Scientist: A lysine in one target loop meets the binder through its backbone, its hydrocarbon stem and its charged tip. The target is a Phage-Barnase-EndoU-ColicinE5/D-RelE like nuclease 2 domain-containing protein from Bacteria candidate phyla.

Its sequence is: MALPPLIIFPTEAEYRTYFINKYVGQANSVITFDGITVRFFRENFNHAFFTSSSRKFPRKDQFDRSRAERIDWIKHVLEDPAMEVYRRVMPNGKVRRIVLEPTTPYAVIIQIDPKDCTQARFITAYIVNSSSAVKKMRSNPKW

The starting 66-residue minibinder is: MALYEMSLADLYALYDKYERQAKATSDPEELESLKKIMNEIMSVMLVKEEREFHDPESEAALKKSQ

In silico complex, binder last:
């Protein structure tokens, strides 16, 4: 369905509080359209809503308001059966699910628990900012 | 070796090593130190992963904030 409106706050701290209140904690987990329980952790805020200010020294050091404005999109995209869903096996054998909203496009990345395929944790989410990046995501096997 | 110089495969292996130590420890100070290291590794890994999907033109546009 239609994506949620953007959320607008003056400060990073307000976005952080909103994210924690909405997603973090066992009472707040999101259930995907196909029944996977996705857990979120406080550390996810710095991972998902920060980008790197340096090409040479990559790390999440710069708050990205555009990503934070879309906090509500994460739950919406994970719950929507109309999204494109891809599977990526990482070098350490861990399994990632890429959930792609194709009109923006927007991606939500979760990691499946290696011991229980009905459990996952949130990794990151962002606007996919080029057609070649979308193609690379779509080159992964469909879930 | 600095984290920035490591391959994604080596970063995942390092993260997994610290995760195993974090699960095994009963020392709260060691656990807190391991969580900090793991968060830094994840920070580097995610930037490298996101760059795998970006084309050069899009990356150049993002760098214009310099």
């Amino acid at each position: 369905m239609a994506l949620p409106p953007l959320i607008i706050f003056p400060t990073e701290a307000e976005y952080r509080t909103y994210f924690i209140n909405k997603y973090v904690g066992q009472a707040n987990s999101v259930i995907t359209f196909d029944g996977i329980t996705v857990r979120f952790f406080r550390e996810n805020f710095n991972h998902a809503f920060f980008t790197s200010s340096s090409r040479k020294f990559p790390r999440k050091d710069q708050f990205d308001r555009s990503r934070a404005e879309r906090i509500d999109w994460i739950k919406h995209v994970l719950e929507d059966p109309a999204m494109e869903v891809y599977r990526r096996v990482m070098p350490n054998g861990k399994v990632r699910r890429i959930v792609l909203e194709p009109t923006t496009p927007y991606a939500v990345i979760i990691q499946i628990d290696p011991k229980d395929c009905t459990q996952a944790r949130f990794i990151t989410a962002y606007i996919v900012n080029s057609s070649s990046a979308v193609k690379k995501m779509r080159s992964n096997p469909k879930w | 070796m600095a984290l920035y110089e490591m391959s994604l495969a080596d970063l995942y292996a390092l993260y997994d090593k610290y995760e195993r130590q974090a699960k095994a420890t009963s020392d709260p100070e060691e656990l807190e130190s391991l969580k900090k290291i793991m968060n830094e590794i994840m920070s580097v890994m995610l930037v490298k992963e996101e760059r795998e999907f970006h084309d050069p033109e899009s990356e150049a546009a993002l760098k214009k904030s310099q």

How do they fit together?

Colleague: The structures and outcomes here are all computed predictions, untested by experiment. The binder's second helix lies against that lysine, Lys60, while its first helix reaches the target's Asn92 and Lys94. Mutations are always in the binder, and the residues they contact belong to the target.

Scientist: The first trial changes aspartate 16 to arginine and arginine 51 to proline. What happens?

Colleague: Binder Asp16 hydrogen-bonds to Asn92 and pairs with Lys94, and binder Arg51 bonds to the backbone of Ser54 and Arg55. The mutations are predicted to impair binding severely. No reliable pose emerges; charge repulsion and a proline-distorted helix are both plausible causes.

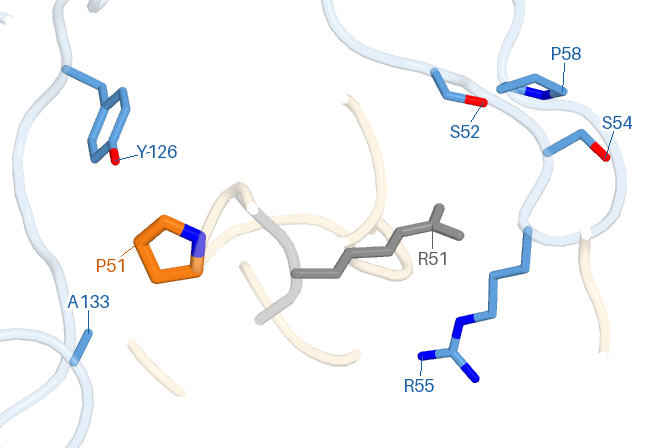
Arginine 51 to proline near target Ser54 and Arg55, with the old side chain gray, the new one orange and target residues blue. Here and below, any dashes link polar atoms that lie close in one sampled model; the description keeps to bonds found in a majority of the models.

Scientist: What about serine 43 to tyrosine, glutamate 49 to valine and phenylalanine 53 to leucine?

Colleague: The serine bonds to Lys60's backbone, the glutamate pairs with Arg96, and the phenylalanine rests on Ala133, Lys136 and Met137. This set is predicted to impair binding greatly. The binder cannot be placed with confidence, perhaps because tyrosine crowds the loop or valine removes a salt bridge.

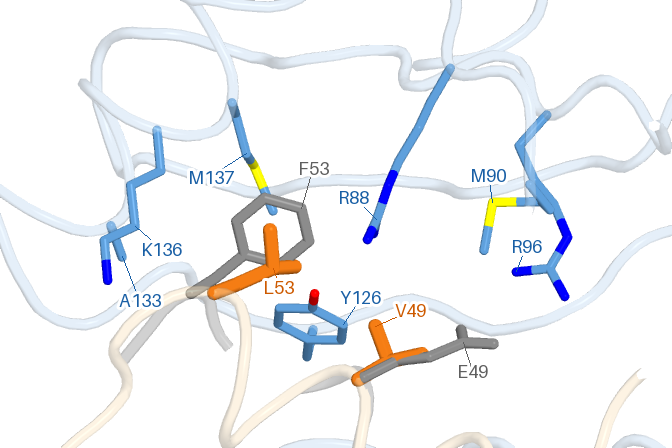
Phenylalanine 53 to leucine and glutamate 49 to valine, overlaid on the earlier pose near target Arg96 and Met137.

Scientist: And methionine 42 to phenylalanine with phenylalanine 53 to glutamate?

Colleague: The methionine touches His47, and the original ring covers that patch around Met137. Together they are predicted to impair binding sharply. The pose shifts: binder Phe42 meets target Phe41 and Glu43, binder Glu53 has no stable partner, and binder Ser43 releases Lys60. The new ring may fit poorly beside His47.

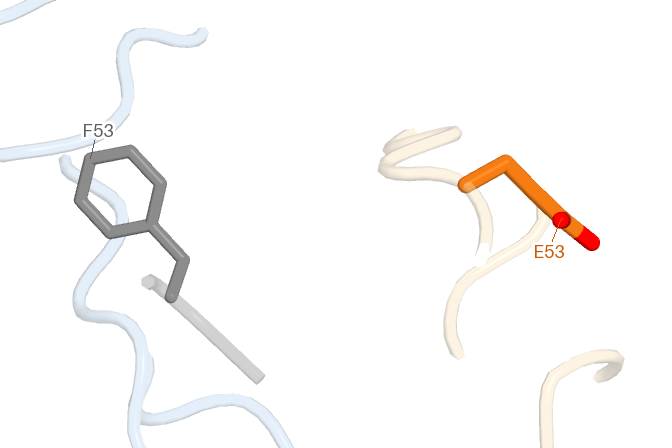
Phenylalanine 53 to glutamate, with the old binder overlaid on the new pose.

Scientist: How do leucine 46 to isoleucine and valine 47 to methionine fare?

Colleague: In the second helix, the leucine contacts His47, Ile123 and Thr124, and the valine nestles against Ser52 and Pro58 through Lys60. The pair is predicted to impair binding. Isoleucine keeps those neighbours and adds Lys60, but methionine retains only Pro58 and Arg59. Bonds to the Ser54 and Lys60 backbones disappear, suggesting that this loop is sensitive to side-chain shape.

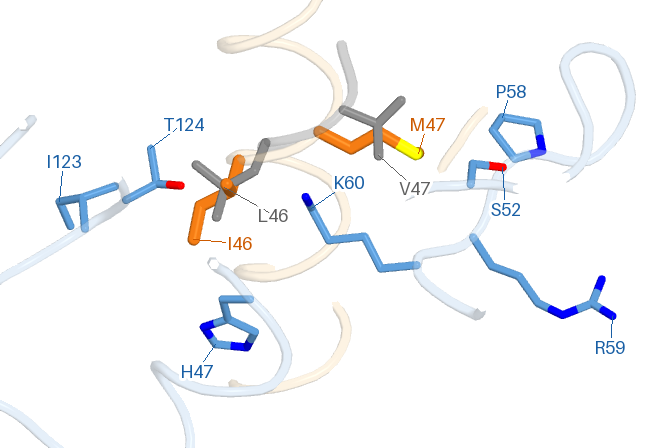
Leucine 46 to isoleucine and valine 47 to methionine, among target His47, Pro58 and Lys60.

Scientist: Take aspartate 16 to tyrosine, asparagine 39 to glutamine and glutamate 49 to aspartate.

Colleague: The original aspartate holds Asn92 and Lys94, the asparagine touches Glu43, and the glutamate pairs with Arg96. These mutations are predicted to impair binding. Tyrosine bonds to Gln111, glutamine adds His47, and the shorter acid switches to Arg88. Target Lys94 loses its salt bridges to binder positions 16 and 19, which may outweigh the gains.

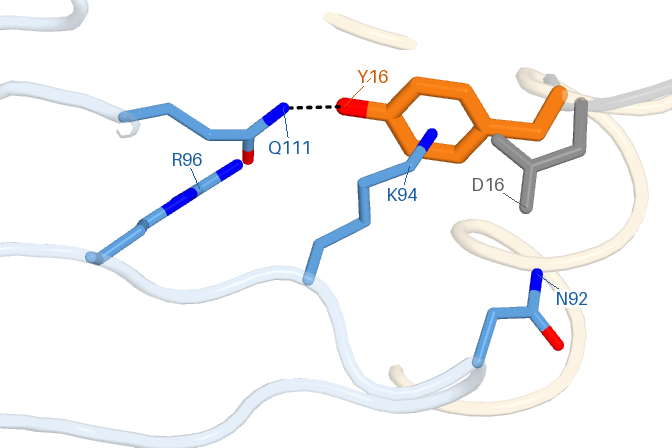
Aspartate 16 to tyrosine, with target Asn92, Lys94 and Gln111.

Scientist: What of asparagine 39 to tyrosine with phenylalanine 53 to glutamate?

Colleague: The asparagine lies against Glu43, the phenylalanine against Ala133, Lys136 and Met137. This combination is predicted to improve binding and replaces the starting design as the running best. Tyrosine keeps Glu43 and adds packing and hydrogen bonding with Asn46 and His47. Glutamate forms a salt bridge with Arg88 while still touching Lys136 and Met137. Either could help, though the same glutamate had no partner alongside binder Phe42, so its value probably depends on the pose.

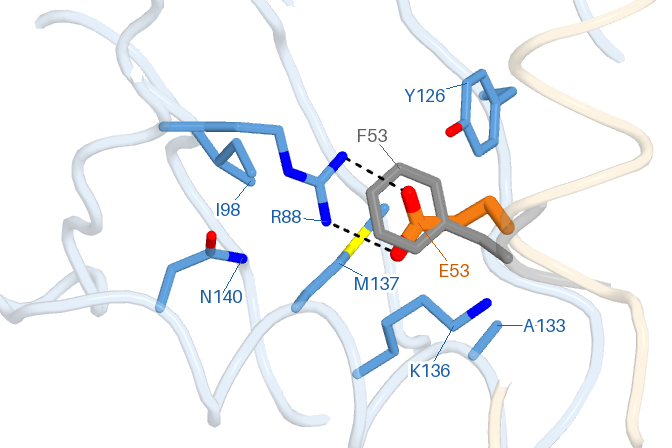
Phenylalanine 53 to glutamate beside target Arg88, Lys136 and Met137.

Scientist: From there, what do aspartate 16 to glutamine and glutamate 19 to lysine do?

Colleague: Both first-helix acids pair with Lys94, and the aspartate also bonds to Asn92. Replacing them is predicted to impair binding heavily. Glutamine only grazes Asn92, lysine puts positive charge beside Lys94, and binder Tyr15 loses its bond to Arg121. Lys94 seems to need acidic partners.

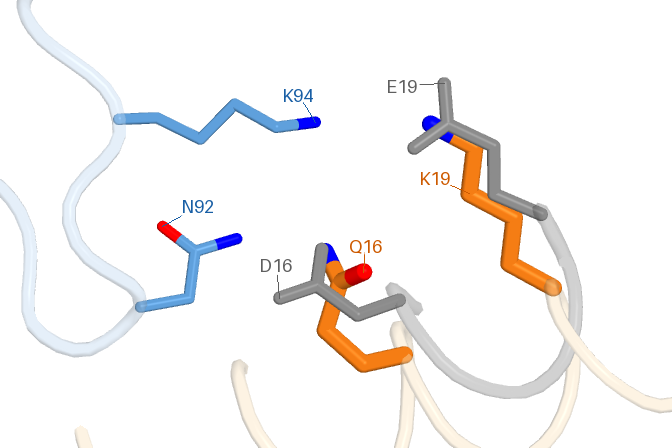
Aspartate 16 to glutamine and glutamate 19 to lysine, with target Asn92 and Lys94.

Scientist: And tyrosine 4 to phenylalanine with leucine 46 to proline?

Colleague: The tyrosine, in a binder loop, lies on Phe57 and Pro58, and the leucine on His47. This trial is predicted to impair binding drastically, leaving no dependable pose. Proline is the likelier culprit, since it cannot donate the backbone hydrogen bond a helix needs, but its effect is not isolated.

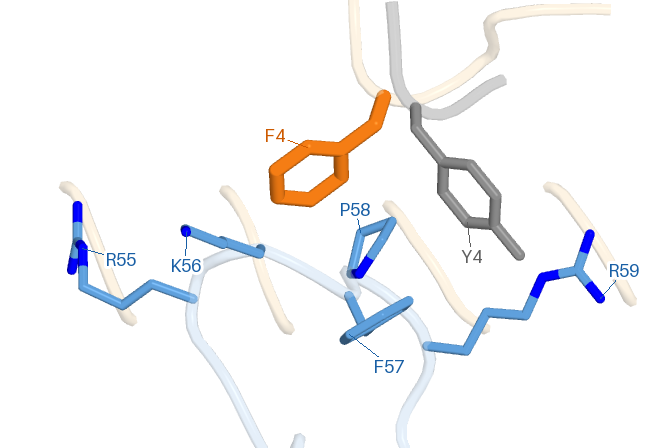
Tyrosine 4 to phenylalanine beside target Phe57 and Pro58.

Scientist: What follows from tyrosine 4 to glutamate, tyrosine 12 to phenylalanine and glutamate 59 to lysine?

Colleague: Binder Tyr4 covers Phe57 and Pro58, binder Tyr12 covers Met90 through Asn92, and the third-helix glutamate brushes Lys136. The set is predicted to impair binding greatly. The new glutamate loses Phe57, phenylalanine keeps its neighbours and adds Arg96, and lysine makes no lasting contact. Lost ring packing or added positive charge near a basic surface could explain it.

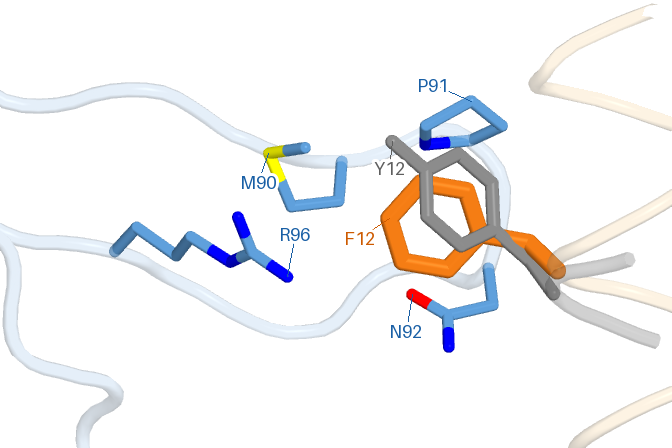
Tyrosine 12 to phenylalanine, with target Met90, Pro91, Asn92 and Arg96.

Scientist: How about valine 44 to tyrosine and lysine 63 to glutamine?

Colleague: The valine skims Pro58 and Arg59, while the lysine has no regular partner. These substitutions are predicted to impair binding. Tyrosine settles on Pro58, glutamine grazes Lys135, and binder Glu40 pairs with Arg59. However, binder Tyr15, Ser43 and Val47 lose contacts with Arg121, Lys60 and Arg59 respectively, so the added bulk may disturb the fit.

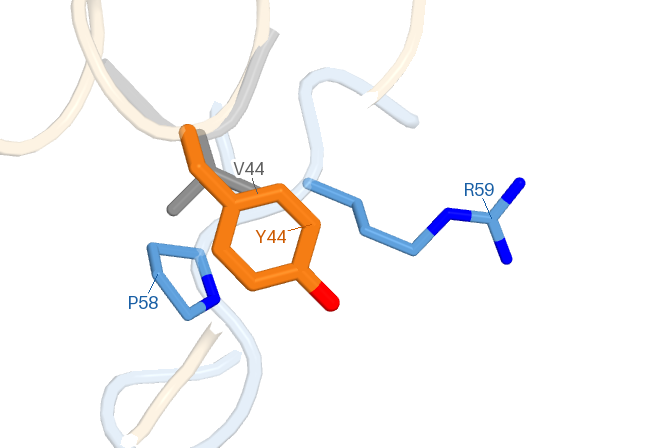
Valine 44 to tyrosine near target Pro58 and Arg59.

Scientist: Consider tyrosine 15 to phenylalanine, glutamate 19 to asparagine and arginine 51 to leucine.

Colleague: In that order, the originals engage Arg121, Lys94, and the backbone of Ser54 and Arg55. Changing all three is predicted to impair binding severely, and the binder's placement becomes uncertain. Each mutation removes a group used in a polar contact, so any could contribute.

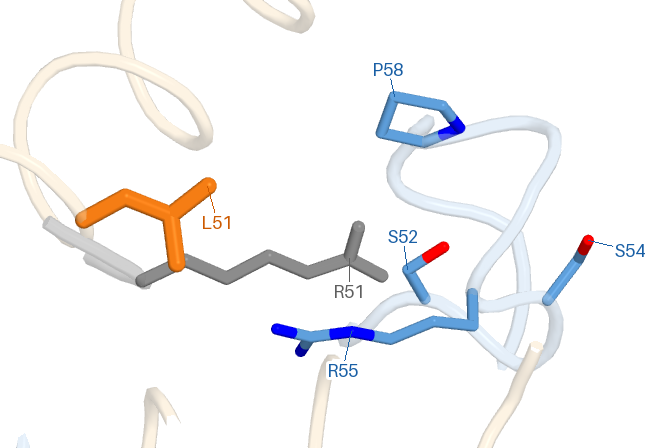
Arginine 51 to leucine, overlaid on the earlier pose near target Ser54 and Arg55.

Scientist: What about tyrosine 12 to phenylalanine with glutamate 49 to arginine?

Colleague: The tyrosine sits over Met90 through Asn92, and the glutamate bridges to Arg96. This pair is predicted to impair binding sharply. There is no trustworthy pose to inspect, but an arginine facing Arg96 would probably turn attraction into repulsion.

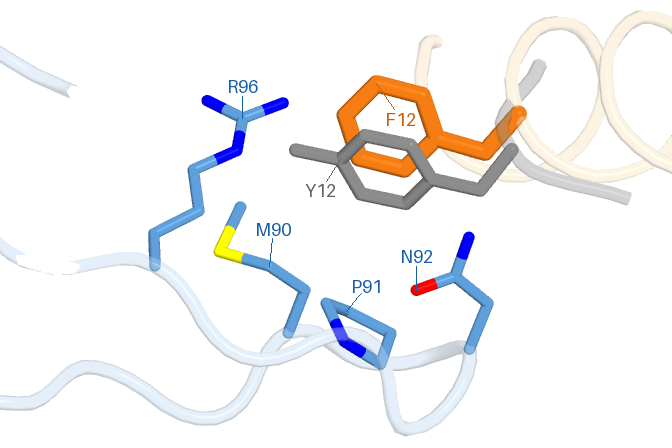
Tyrosine 12 to phenylalanine, overlaid on the earlier pose near target Met90, Pro91 and Asn92.

Scientist: And tyrosine 15 to phenylalanine with glutamate 49 to aspartate?

Colleague: The tyrosine hydrogen-bonds to Arg121, and the glutamate reaches Arg96. Trimming both is predicted to impair binding greatly, with no clear pose resulting. Aspartate also missed Arg96 in its earlier trial, so reach may matter as well as charge. The missing hydroxyl may add to the cost.

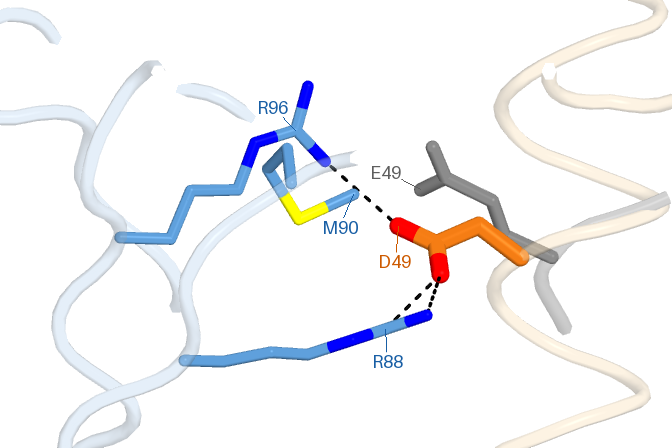
Glutamate 49 to aspartate, with target Arg88, Met90 and Arg96.

Scientist: What comes of glutamate 53 to arginine and glutamate 59 to alanine?

Colleague: Binder Glu53 pairs with Arg88 and lies against Lys136 and Met137, while binder Glu59 just reaches Lys136. The mutations are predicted to impair binding heavily. Arginine bonds to Tyr126 but sits close to Arg88, alanine has no stable contact, and hydrogen bonds to Lys136 and Asn129 vanish. Repulsion plausibly unsettles this end of the second helix.

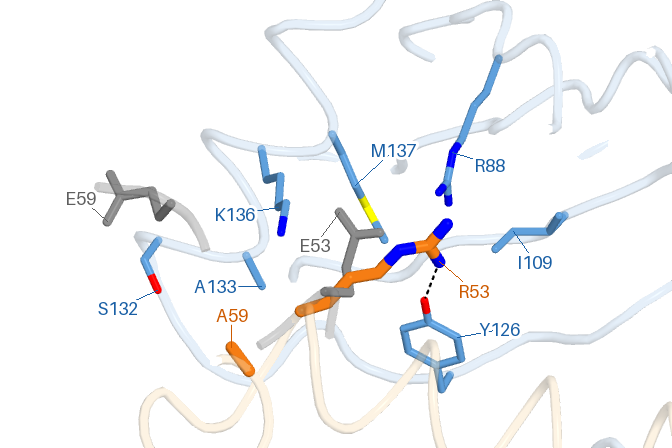
Glutamate 53 to arginine and glutamate 59 to alanine, with target Arg88, Tyr126 and Lys136.

Scientist: How do tyrosine 4 to valine and aspartate 16 to arginine fare?

Colleague: The tyrosine contacts Phe57 and Pro58, the aspartate Asn92 and Lys94. This trial is predicted to impair binding drastically and yields no credible pose. Valine offers less packing surface, and arginine may again repel Lys94.

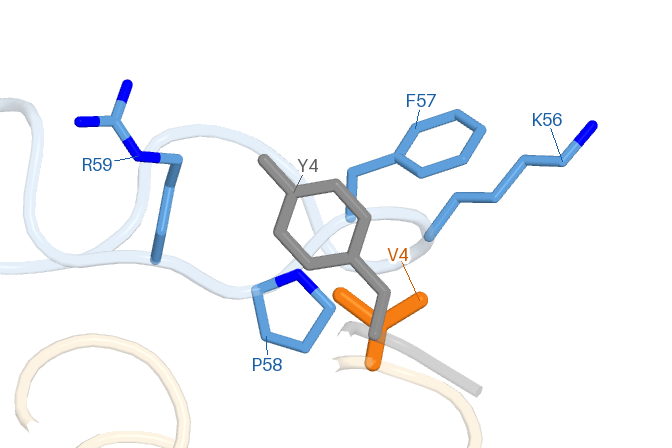
Tyrosine 4 to valine beside target Phe57 and Pro58.

Scientist: Take tyrosine 4 to tryptophan, tyrosine 12 to asparagine and glutamate 50 to aspartate.

Colleague: The tyrosines rest on the patches around Pro58 and Pro91, and the glutamate bridges Lys60 and Arg67 while touching Tyr126. Together the changes are predicted to impair binding severely. Without a reliable pose the cause is unclear, though a shorter acid might not reach both charges.

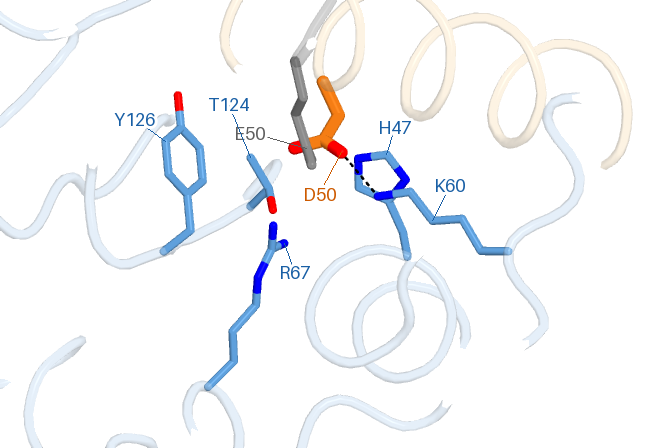
Glutamate 50 to aspartate among target Lys60, Arg67 and Tyr126.

Scientist: What about tyrosine 39 to aspartate, histidine 54 to glutamine and leucine 62 to tyrosine?

Colleague: The old tyrosine contacts Glu43, Asn46 and His47. The histidine touches Tyr126 and Ala133 and bonds to Asn129's backbone, while the leucine has no consistent partner. This set is predicted to improve binding and becomes the running best. Aspartate hydrogen-bonds to His47, and glutamine bonds to the backbones of both Ile127 and Asn129. In the third helix, the new tyrosine lies against Arg55, which also pairs with binder Glu59. Any of these could supply the gain.

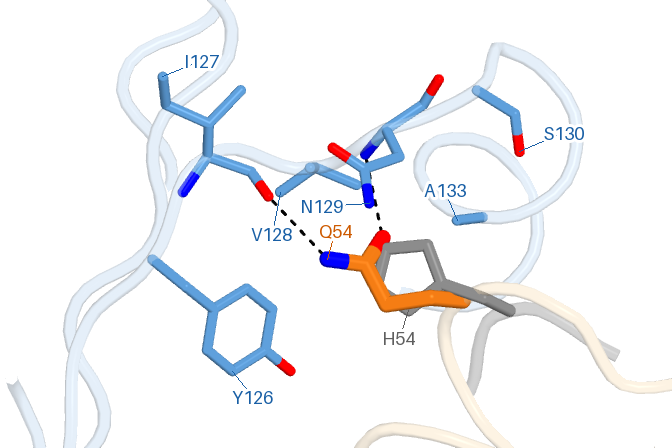
Histidine 54 to glutamine beside target Tyr126, Ile127, Val128 and Asn129.

Scientist: And glutamate 50 to isoleucine with glutamate 59 to tryptophan?

Colleague: The first acid pairs with Lys60 and Arg67, the second with Arg55. Replacing them is predicted to impair binding greatly. The binder adopts another pose, with isoleucine on His47 and Thr124 and tryptophan on Arg88, Met90 and Lys136. That packing apparently cannot make up for the salt bridges.

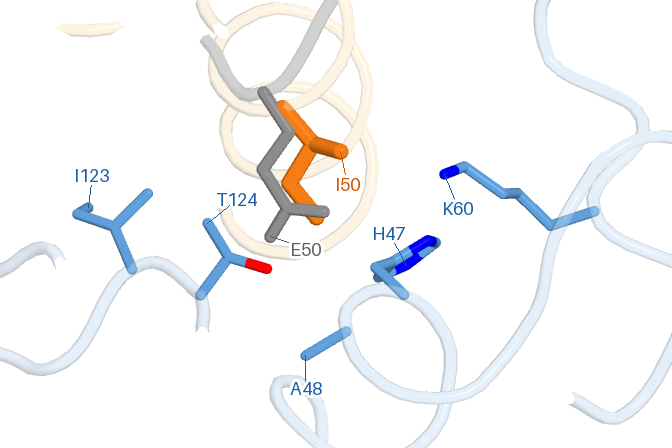
Glutamate 50 to isoleucine near target His47 and Thr124, with the old binder overlaid on the new pose.

Scientist: Which design is best overall?

Colleague: The predictions favor the one carrying asparagine 39 to aspartate, phenylalanine 53 to glutamate, histidine 54 to glutamine and leucine 62 to tyrosine.

Its sequence is: MALYEMSLADLYALYDKYERQAKATSDPEELESLKKIMDEIMSVMLVKEEREEQDPESEAAYKKSQ

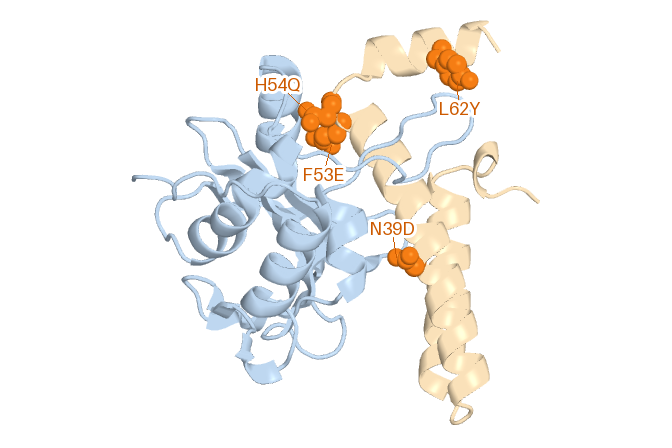
The whole final complex, with the target pale blue, the binder pale orange and side chains that differ from the start as orange spheres.

Scientist: So what does this target want from a binder?

Colleague: Every trial combines mutations, so single-position preferences are inferences. The predictions chiefly favor acids facing the target's basic residues: binder Asp16 and Glu19 for Lys94, Glu49 for Arg96, Glu50 for Lys60 and Arg67, Glu53 for Arg88, and Glu59 for Arg55.

For packing, they favor binder tyrosines at 4, 12 and 62 around a snug nonpolar centre of Met42, Val44, Leu46 and Val47. For hydrogen bonds, they favor binder Tyr15 and Asp39, with binder Ser43, Arg51 and Gln54 gripping the target's backbone. They argue against turning interface acids positive, shortening the glutamates at 49 and 50, adding bulk beside the target's Lys60 loop, and putting proline in the binder's second helix.